Mutating a nanobody against a Cro/CI family transcriptional regulator

The starting design is a 117-residue nanobody set against the helices and loops of a Cro/CI family transcriptional regulator. All structures and binding changes here come from computer prediction, and none is measured in the lab.

Target sequence: MQIVLYQLRKQNDISQEKMADVIGKTSVSYRNKELGRTDFSSSEMFKIANFFHKSISEIFIDNTTQSVN

Starting nanobody: EVQLVESGGGLVQPGGSLRLSCAASGGTLSSSTSGWFRQAPGKEREFVAAINTGRGLTAYADSVKGRFTISADNSKNTAYLQMNSLKPEDTAVYYCAKQRRITGYDWGQGTLVTVSS

Co-folded model of the target and the binder:
């Protein structure tokens, strides 16, 4: 669950559909990422950060795979 | 891998209260976001509440806001869901979940909550 992203979206009364448009994905895909079922890509995180005028680190927690291949 | 064991489910009358617990082993619950999801018969598993103690953050689904409270005791490696003013629509299997660093969640086995007269 991306708690900060969830709170920002709800606080600004923005739909999951609008956020899906911001990152170029379906509403179902966005919802799964916001709930933490799947990860946001770096490109998607950057687009969201720009949309809210915040840094990636201000919005995203628990998103990144930190393991090295 | 973190193992999660839920407890505290049961049968309760409308307006009643229950406290669910989620005890974690094999890892630290506070290392990432954890929370509660629920699944009623014939429905999708839905988000209920989440907590990240390291960030001091909580979130709630609109349907439970003001009635449910998520908390954690890091010394016991345990998360709690206090459920007040329970309604028949809250009837579901409640799952504890801890977010993984790689993909998705670690899930508990679930605990049944039945709200009925």
């Amino acid at each position: 669950m991306q708690i900060v992203l969830y709170q920002l979206r709800k606080q600004n009364d923005i739909s999951q559909e609008k956020m899906a448009d911001v990152i170029g994905k379906t509403s179902v895909s966005y919802r799964n990422k916001e709930l933490g079922r799947t990860d946001f890509s770096s490109s998607e995180m950057f687009k969201i950060a720009n949309f809210f005028h915040k840094s990636i680190s201000e919005i995203f927690i628990d998103n990144t795979t930190q393991s090295v291949n | 891998e973190v193992q999660l064991v839920e407890s505290g489910g049961g049968l309760v009358q409308p307006g009643g209260s229950l406290r669910l617990s989620c005890a974690a082993s094999g890892g630290t619950l506070s290392s990432s976001t954890s929370g509660w999801f629920r699944q009623a018969p014939g429905k999708e598993r839905e988000f209920v509440a989440a907590i990240n103690t390291g960030r001091g953050l909580t979130a709630y689904a609109d349907s439970v806001k003001g009635r449910f409270t998520i908390s954690a005791d890091n010394s016991k490696n345990t998360a709690y869901l206090q459920m007040n003013s329970l309604k028949p629509e809250d009837t579901a299997v409640y799952y504890c979940a801890k977010q993984r660093r790689i993909t998705g969640y670690d899930w508990g086995q679930g605990t049944l909550v039945t709200v009925s007269s």

Numbering runs sequentially along each chain and follows no antibody scheme. Residues belong to the nanobody unless marked as the target's.

In CDR1, T33 rests on target I3 and hydrogen bonds to target D62. In CDR2, A50 lies against target M1 and I3, R55 against target I61, L57 against target I3 and A59 against target Y6, while T58 makes a backbone hydrogen bond to target Q7. In CDR3, Q99 hydrogen bonds to the backbone of target M1 and touches target D62. Y105 hydrogen bonds to the backbone of target M1 and L35 and leans on target L35 and G36.

The framework also takes part. F47 covers target M1 and L35, R45 and Y60 make backbone hydrogen bonds to target R37 and Y6 respectively, and the nanobody's own D62 forms a salt bridge with target K10. Each design below is made from, and compared with, the best one so far, called the incumbent.

1. Does I102G impair binding to the target? Result: No, predicted binding is about the same. I102, in CDR3, has no steady target contact, and glycine only grazes target D39 and S67. Y105 gains packing on target R37 while Q99 loses it on target D62, changes that may offset each other. The starting design remains the incumbent.

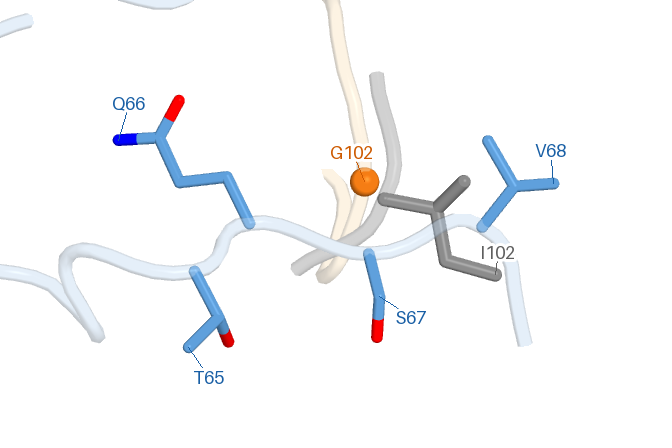
I102G beside target T65, Q66, S67 and V68, with the old side chain gray, the new one orange and target residues blue, as in every close-up. Throughout, dashed lines are the polar contacts of just the one model drawn; a bond that most other predictions lack is treated as absent in the text.

2. Is the I51Y design worth synthesizing if my goal is tighter binding? Result: No, it is predicted to bind worse. This CDR2 position only brushes target I3 with either side chain, so the contacts do not explain the loss. The larger ring may disturb the loop's own packing. I51 stays.

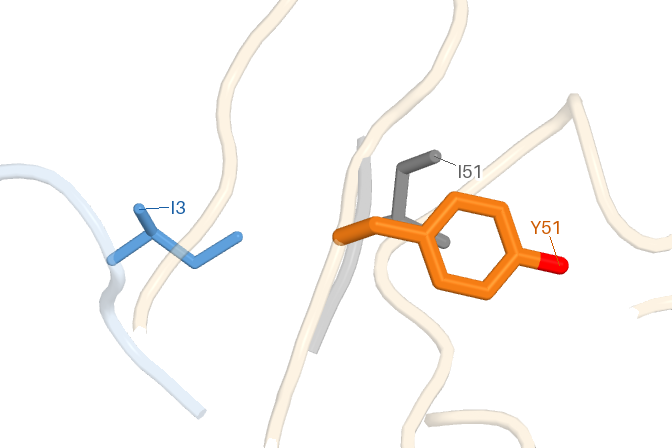
I51Y near target I3.

3. Is S31H with G104A affinity-enhancing, affinity-reducing or affinity-neutral? Result: Strongly affinity-reducing in the prediction, which finds no reliable bound pose. S31 in CDR1 has no lasting contact, and G104 in CDR3 lightly touches target G36 and R37. A methyl group there could crowd the target or restrict the backbone beside Y105, but the histidine could also be responsible. Neither is kept.

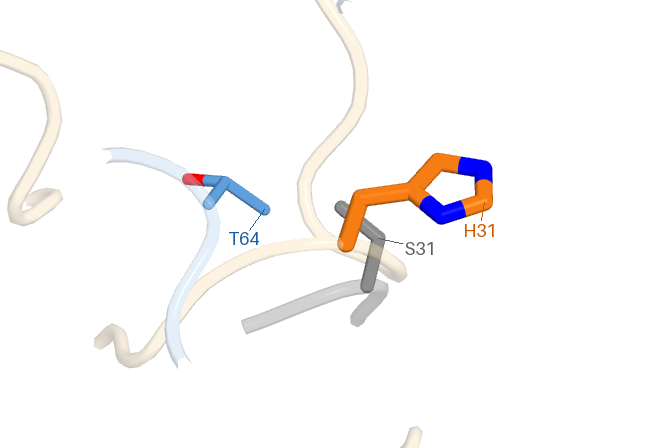
S31H near target T64.

4. Would you assess whether S31T with T58D damages binding? Result: It doesn't; predicted binding improves. Position 31 has no steady contact before or after, and position 58 in CDR2 keeps its backbone hydrogen bond to target Q7. The contacts therefore leave the gain unexplained, and neither mutation can be credited alone. Both are carried forward in the new incumbent.

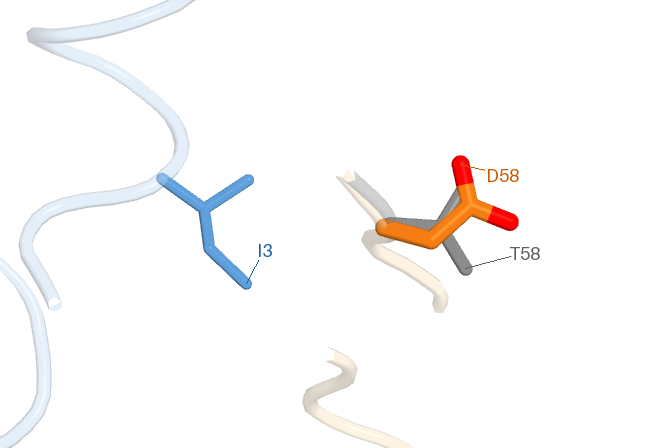
T58D near target I3.

5. Consider L57G. Does it raise, lower or preserve binding? Result: It lowers predicted binding sharply, and the model cannot place the nanobody with confidence. In the incumbent, L57 of CDR2 covers target I3, V4 and I61. Glycine has no side chain to bury against this hydrophobic patch and also loosens the loop, either of which could explain the loss. L57 stays.

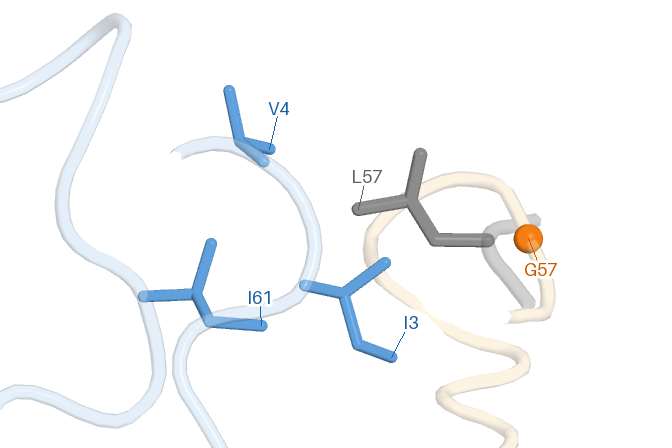
L57G, laid onto the incumbent's pose, with target I3, V4 and I61.

6. For my report, what is the expected effect of L57F with A59L? Result: Binding is expected to diminish greatly, with no trustworthy pose. Both mutations enlarge CDR2 side chains already in contact, L57 with target I3, V4 and I61, and A59 with target Y6. They remain hydrophobic, so excess bulk is a plausible cause, though either one might be responsible. Both are dropped.

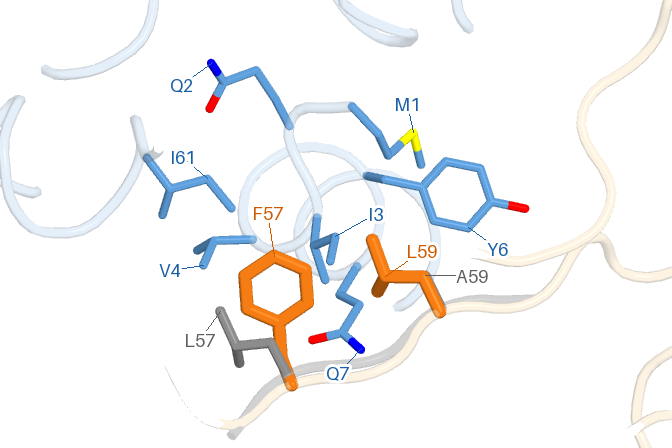
L57F and A59L, laid onto the incumbent's pose, with target I3, V4, Y6, Q7 and I61.

7. Does R100L impair binding? Result: Yes, the prediction is that it does. Neither arginine nor leucine at this CDR3 position holds a steady target contact, so no lost interaction accounts for it. The effect may be indirect, through the loop's shape or the missing positive charge. R100 stays.

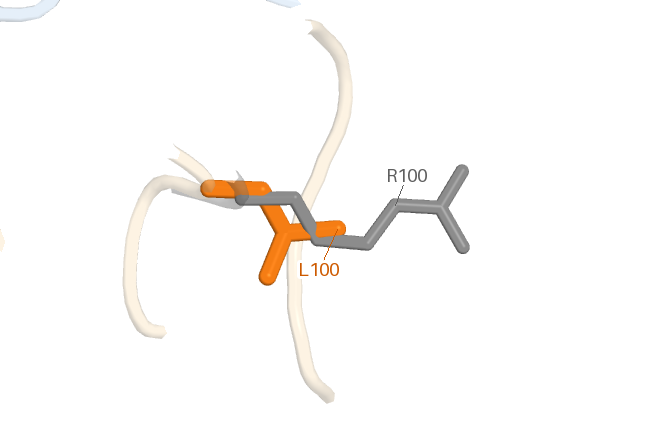
R100L, with no target residue close enough to be drawn.

8. Is R101G with I102G worth making for tighter binding? Result: No, it is predicted to bind far worse, and its placement is uncertain. R101 only skims target T64 and T65, and I102 has no steady contact. Since I102G alone changes little in design 1, suspicion falls on losing the arginine, or on two adjacent glycines leaving CDR3 too flexible. The incumbent stands.

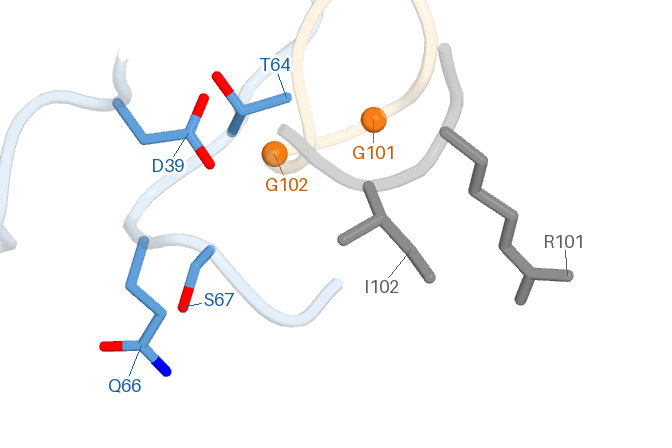
R101G and I102G with target D39, T64, Q66 and S67.

9. How would you categorise Q99Y: enhancing, reducing or neutral? Result: Affinity-enhancing, as modelled. In the incumbent, Q99 of CDR3 hydrogen bonds to the backbone of target M1 and G36 and lies against target G36 and D62. Tyrosine gives up those bonds but keeps the packing and hydrogen bonds to target D39, to which I102 also gains a backbone hydrogen bond. In the framework, E44 loses a salt bridge with target R31, and R45 its backbone bond to target R37. The long ring, tipped with a hydroxyl suited to an aspartate, seems to anchor CDR3 well enough to outweigh these losses. Q99Y joins the incumbent.

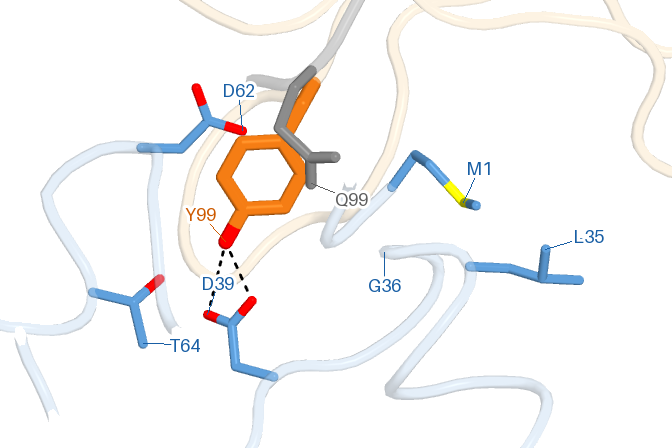
Q99Y among target M1, L35, G36, D39, D62 and T64.

10. Is binding damaged by I102V with Y105R? Result: It is; predicted binding suffers badly and no convincing pose emerges. The bond from I102 to target D39 is a backbone one, which valine could in principle keep. Y105 has more to lose: hydrogen bonds to the backbone of target M1 and L35, and packing on target L35, G36 and R37. A flexible arginine placed beside target R37 is the likelier cause, though the pair is not separated. Neither is kept.

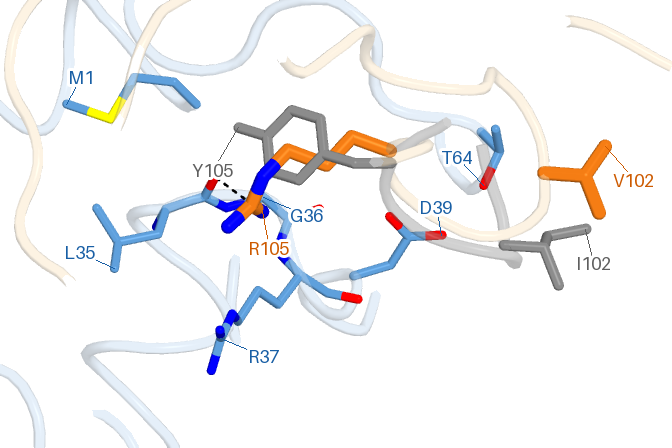
I102V and Y105R with target M1, L35, G36, R37, D39 and T64.

11. Take Y105W on its own. Does it raise, lower or preserve binding? Result: It lowers computed binding steeply, leaving no dependable pose. Tryptophan is aromatic too, but it is wider and lacks the hydroxyl that presumably reaches the backbone of target M1 and L35. This site appears to need tyrosine's particular shape and polar tip. Y105 stays.

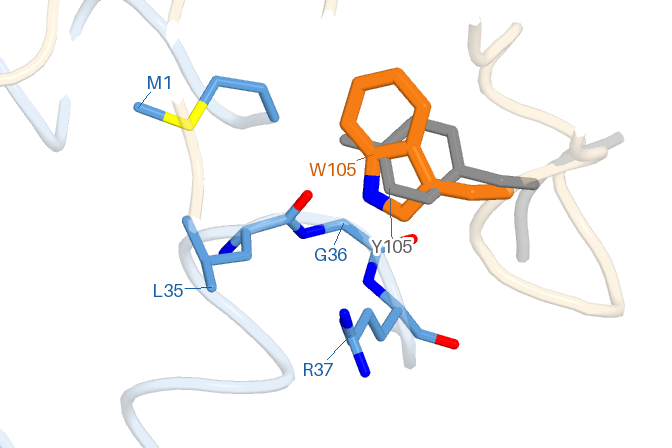
Y105W, laid onto the incumbent's pose, with target M1, L35, G36 and R37.

12. In short, what effect is R55V expected to have? Result: It is expected to diminish binding greatly. R55 of CDR2 now makes only glancing contact with target S57, F60 and I61. Valine does pack against target I61, but the pose shifts: Y99 and I102 lose their hydrogen bonds to target D39, and Y105 loses contact with target R37. A local hydrophobic gain seems to come at the cost of CDR3's grip. R55 stays.

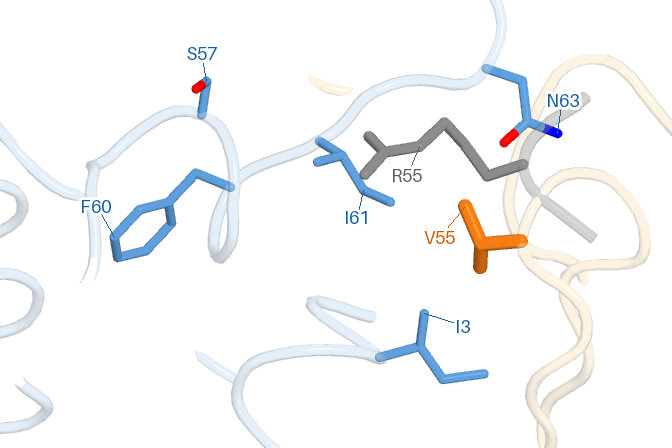
R55V with target I3, S57, F60, I61 and N63.

13. Does Y99H with G104L impair binding? Result: Yes, severely in the prediction, which settles on no clear pose. Y99 rests on target G36 and D62 and bonds to target D39, which the shorter histidine may not reach. Leucine adds bulk where G104 just touches target G36 and R37, the position also enlarged in design 3. Either could account for the loss, and both are dropped.

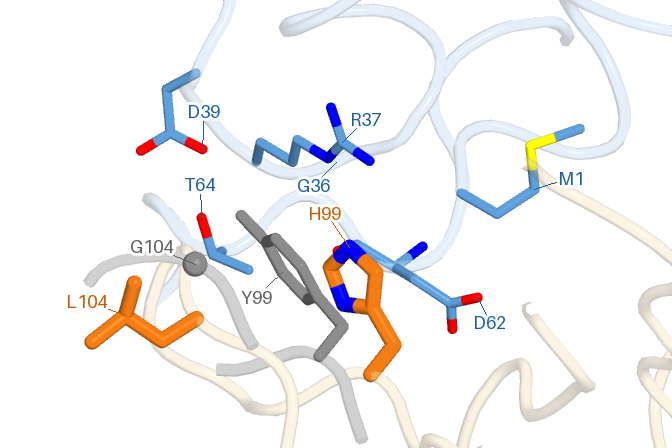
Y99H and G104L with target M1, G36, R37, D39, D62 and T64.

14. Would S32Y with T33K be worth synthesizing for a tighter binder? Result: No, much weaker binding is predicted, with no reliable pose. In CDR1, S32 has only a faint contact with target D62, while T33 sits on target I3 and makes both backbone and side-chain hydrogen bonds to target D62. Lysine complements that aspartate in charge but may be too long for threonine's place, and the tyrosine may add crowding. The incumbent stands.

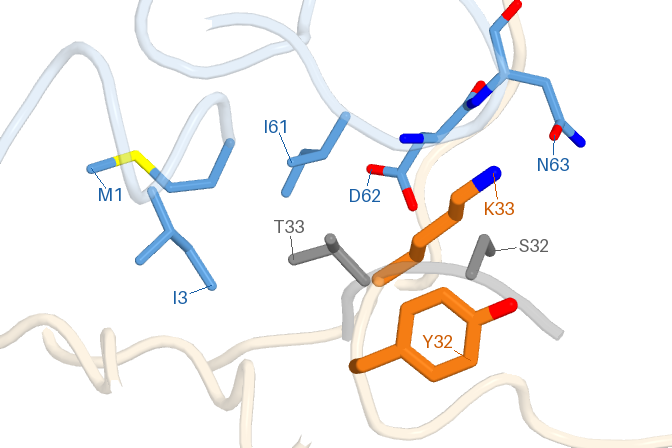
S32Y and T33K, laid onto the incumbent's pose, with target M1, I3, I61, D62 and N63.

15. Does D58E with Y105F count as enhancing, reducing or neutral? Result: Strongly affinity-reducing by prediction, and the bound position is left in doubt. D58 by now only grazes target I3 and Q7, and glutamate keeps its charge. Phenylalanine keeps the ring of Y105 but has no hydroxyl to offer the backbone of target M1 and L35. That is the more plausible cause, although D58E is not ruled out. Neither is kept.

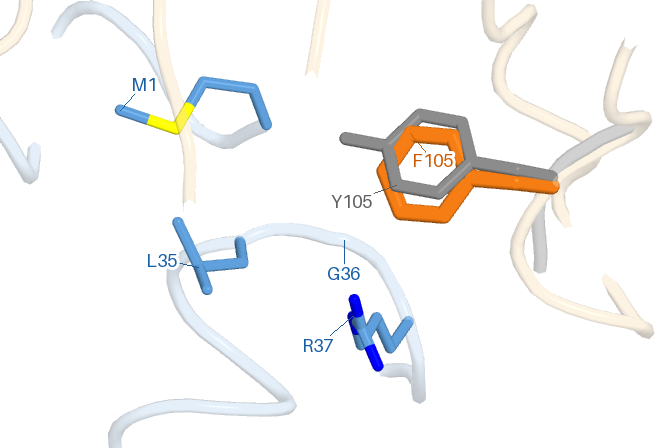
Y105F, laid onto the incumbent's pose, with target M1, L35, G36 and R37.

16. Can you assess whether I102L with Y105I harms binding? Result: It does; modelled binding falls a long way and no credible pose is found. Leucine should still allow the backbone bond from position 102 to target D39. Isoleucine at 105 offers neither a flat ring for target L35, G36 and R37 nor a hydrogen-bonding tip. That fits the other replacements of Y105, though this pair cannot isolate it. Both are dropped.

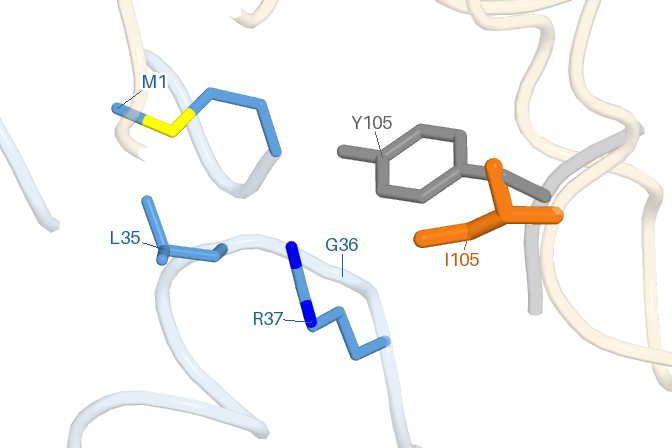
Y105I, laid onto the incumbent's pose, with target M1, L35, G36 and R37.

17. Consider I102G with T103S. Is binding raised, lowered or preserved? Result: Raised, according to the prediction. Glycine keeps the backbone hydrogen bond to target D39, so that bond does not need the isoleucine side chain. Position 103 has no steady contact either way. No new contact explains the gain, though smaller residues may let CDR3 settle more easily. I102G is about neutral in design 1, before Y99 is present, so the benefit could come from T103S, the pair or the changed surroundings. Both enter the incumbent.

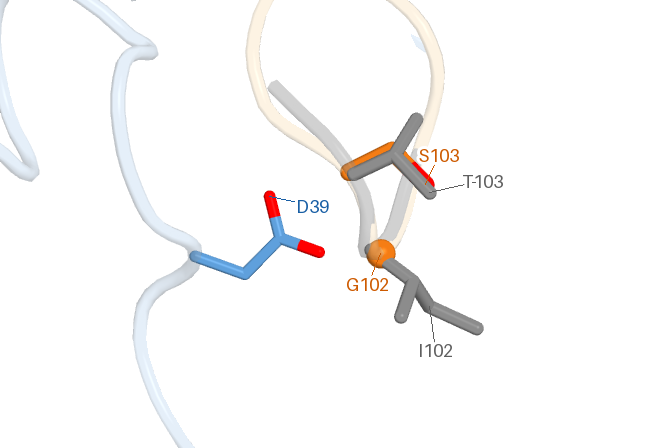
I102G and T103S near target D39.

18. What should I report as the expected effect of A59F? Result: A large drop in binding is expected, and the model gives no firm pose. A59 in CDR2 fits against target I3 and Y6, next to the backbone bond that Y60 makes to target Y6. A phenyl ring probably has no room there, which would also fit the loss seen with leucine in design 6. A59 stays.

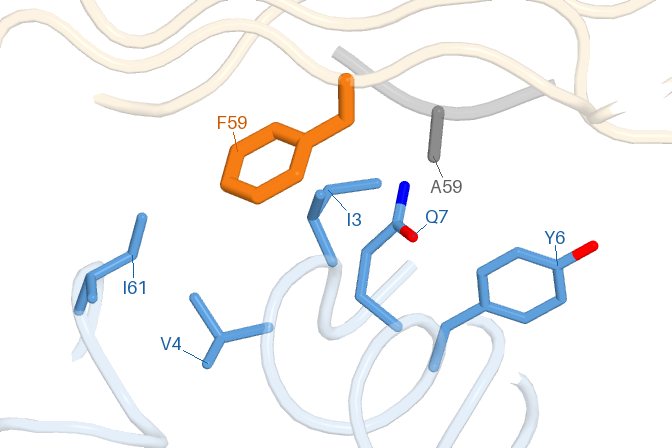
A59F with target I3, V4, Y6, Q7 and I61.

19. Does T33E with Y99H impair binding? Result: Yes, predicted binding is greatly impaired, and no pose can be trusted. Glutamate brings a negative charge to where T33 hydrogen bonds to target D62 and rests on target I3. Histidine again replaces the tyrosine that bonds to target D39. Repulsion and lost reach are both plausible, but their shares are unknown. Neither mutation is kept.

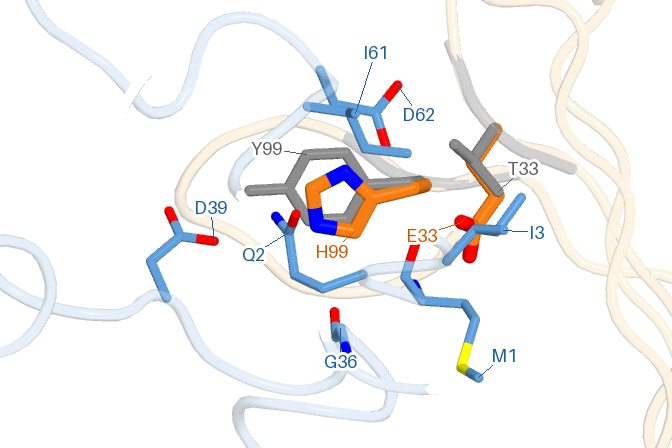
T33E and Y99H, laid onto the incumbent's pose, with target M1, I3, G36, D39, I61 and D62.

The best design overall is design 17, which carries S31T, T58D, Q99Y, I102G and T103S. It is predicted to bind far better than the starting design, and its interface is modelled with confidence.

Final nanobody: EVQLVESGGGLVQPGGSLRLSCAASGGTLSTSTSGWFRQAPGKEREFVAAINTGRGLDAYADSVKGRFTISADNSKNTAYLQMNSLKPEDTAVYYCAKYRRGSGYDWGQGTLVTVSS

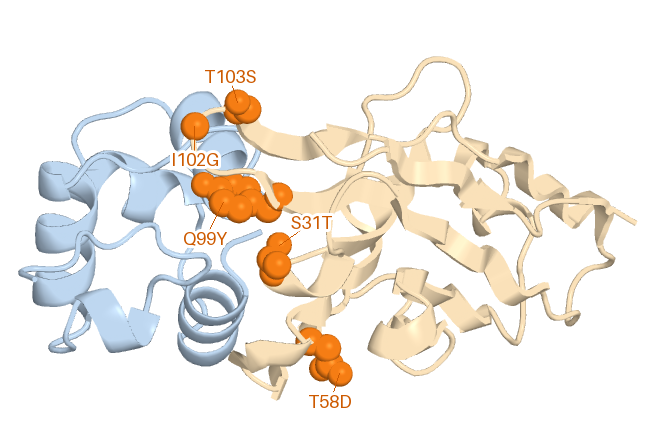
The final complex, with the target pale blue, the nanobody pale orange and the side chains that differ from the start as orange spheres.

What does this target want from a binder? The predictions favor close-fitting hydrophobic cover for its N-terminal residues. F47 lies on target M1, Y6 and L35, A50 on target M1 and I3, L57 on target I3 and V4, and A59 on target I3 and Y6. Position 57 appears to need a substantial nonpolar side chain, and position 59 a small one.

Around this patch, the predictions favor compact, uncharged polar partners for target D62, supplied by T33 and N52. The framework adds the Y60 backbone bond to target Y6 and an acidic side chain, the nanobody's D62, for target K10. In CDR3 they favor two tyrosines that both pack and hydrogen bond: Y99 reaching target D39, and Y105 lying on target L35, G36 and R37 while bonding to the backbone of target M1 and L35. Position 102 meets target D39 through its backbone, so glycine suffices.

The predictions argue against replacing Y105, stripping L57 or enlarging A59. Long charged residues at 33, histidine at 99 and larger residues at 104 also fare poorly, although each appears only alongside another mutation. Sparse contact does not make a position safe to change, since I51Y, R55V and R100L each weaken predicted binding on their own.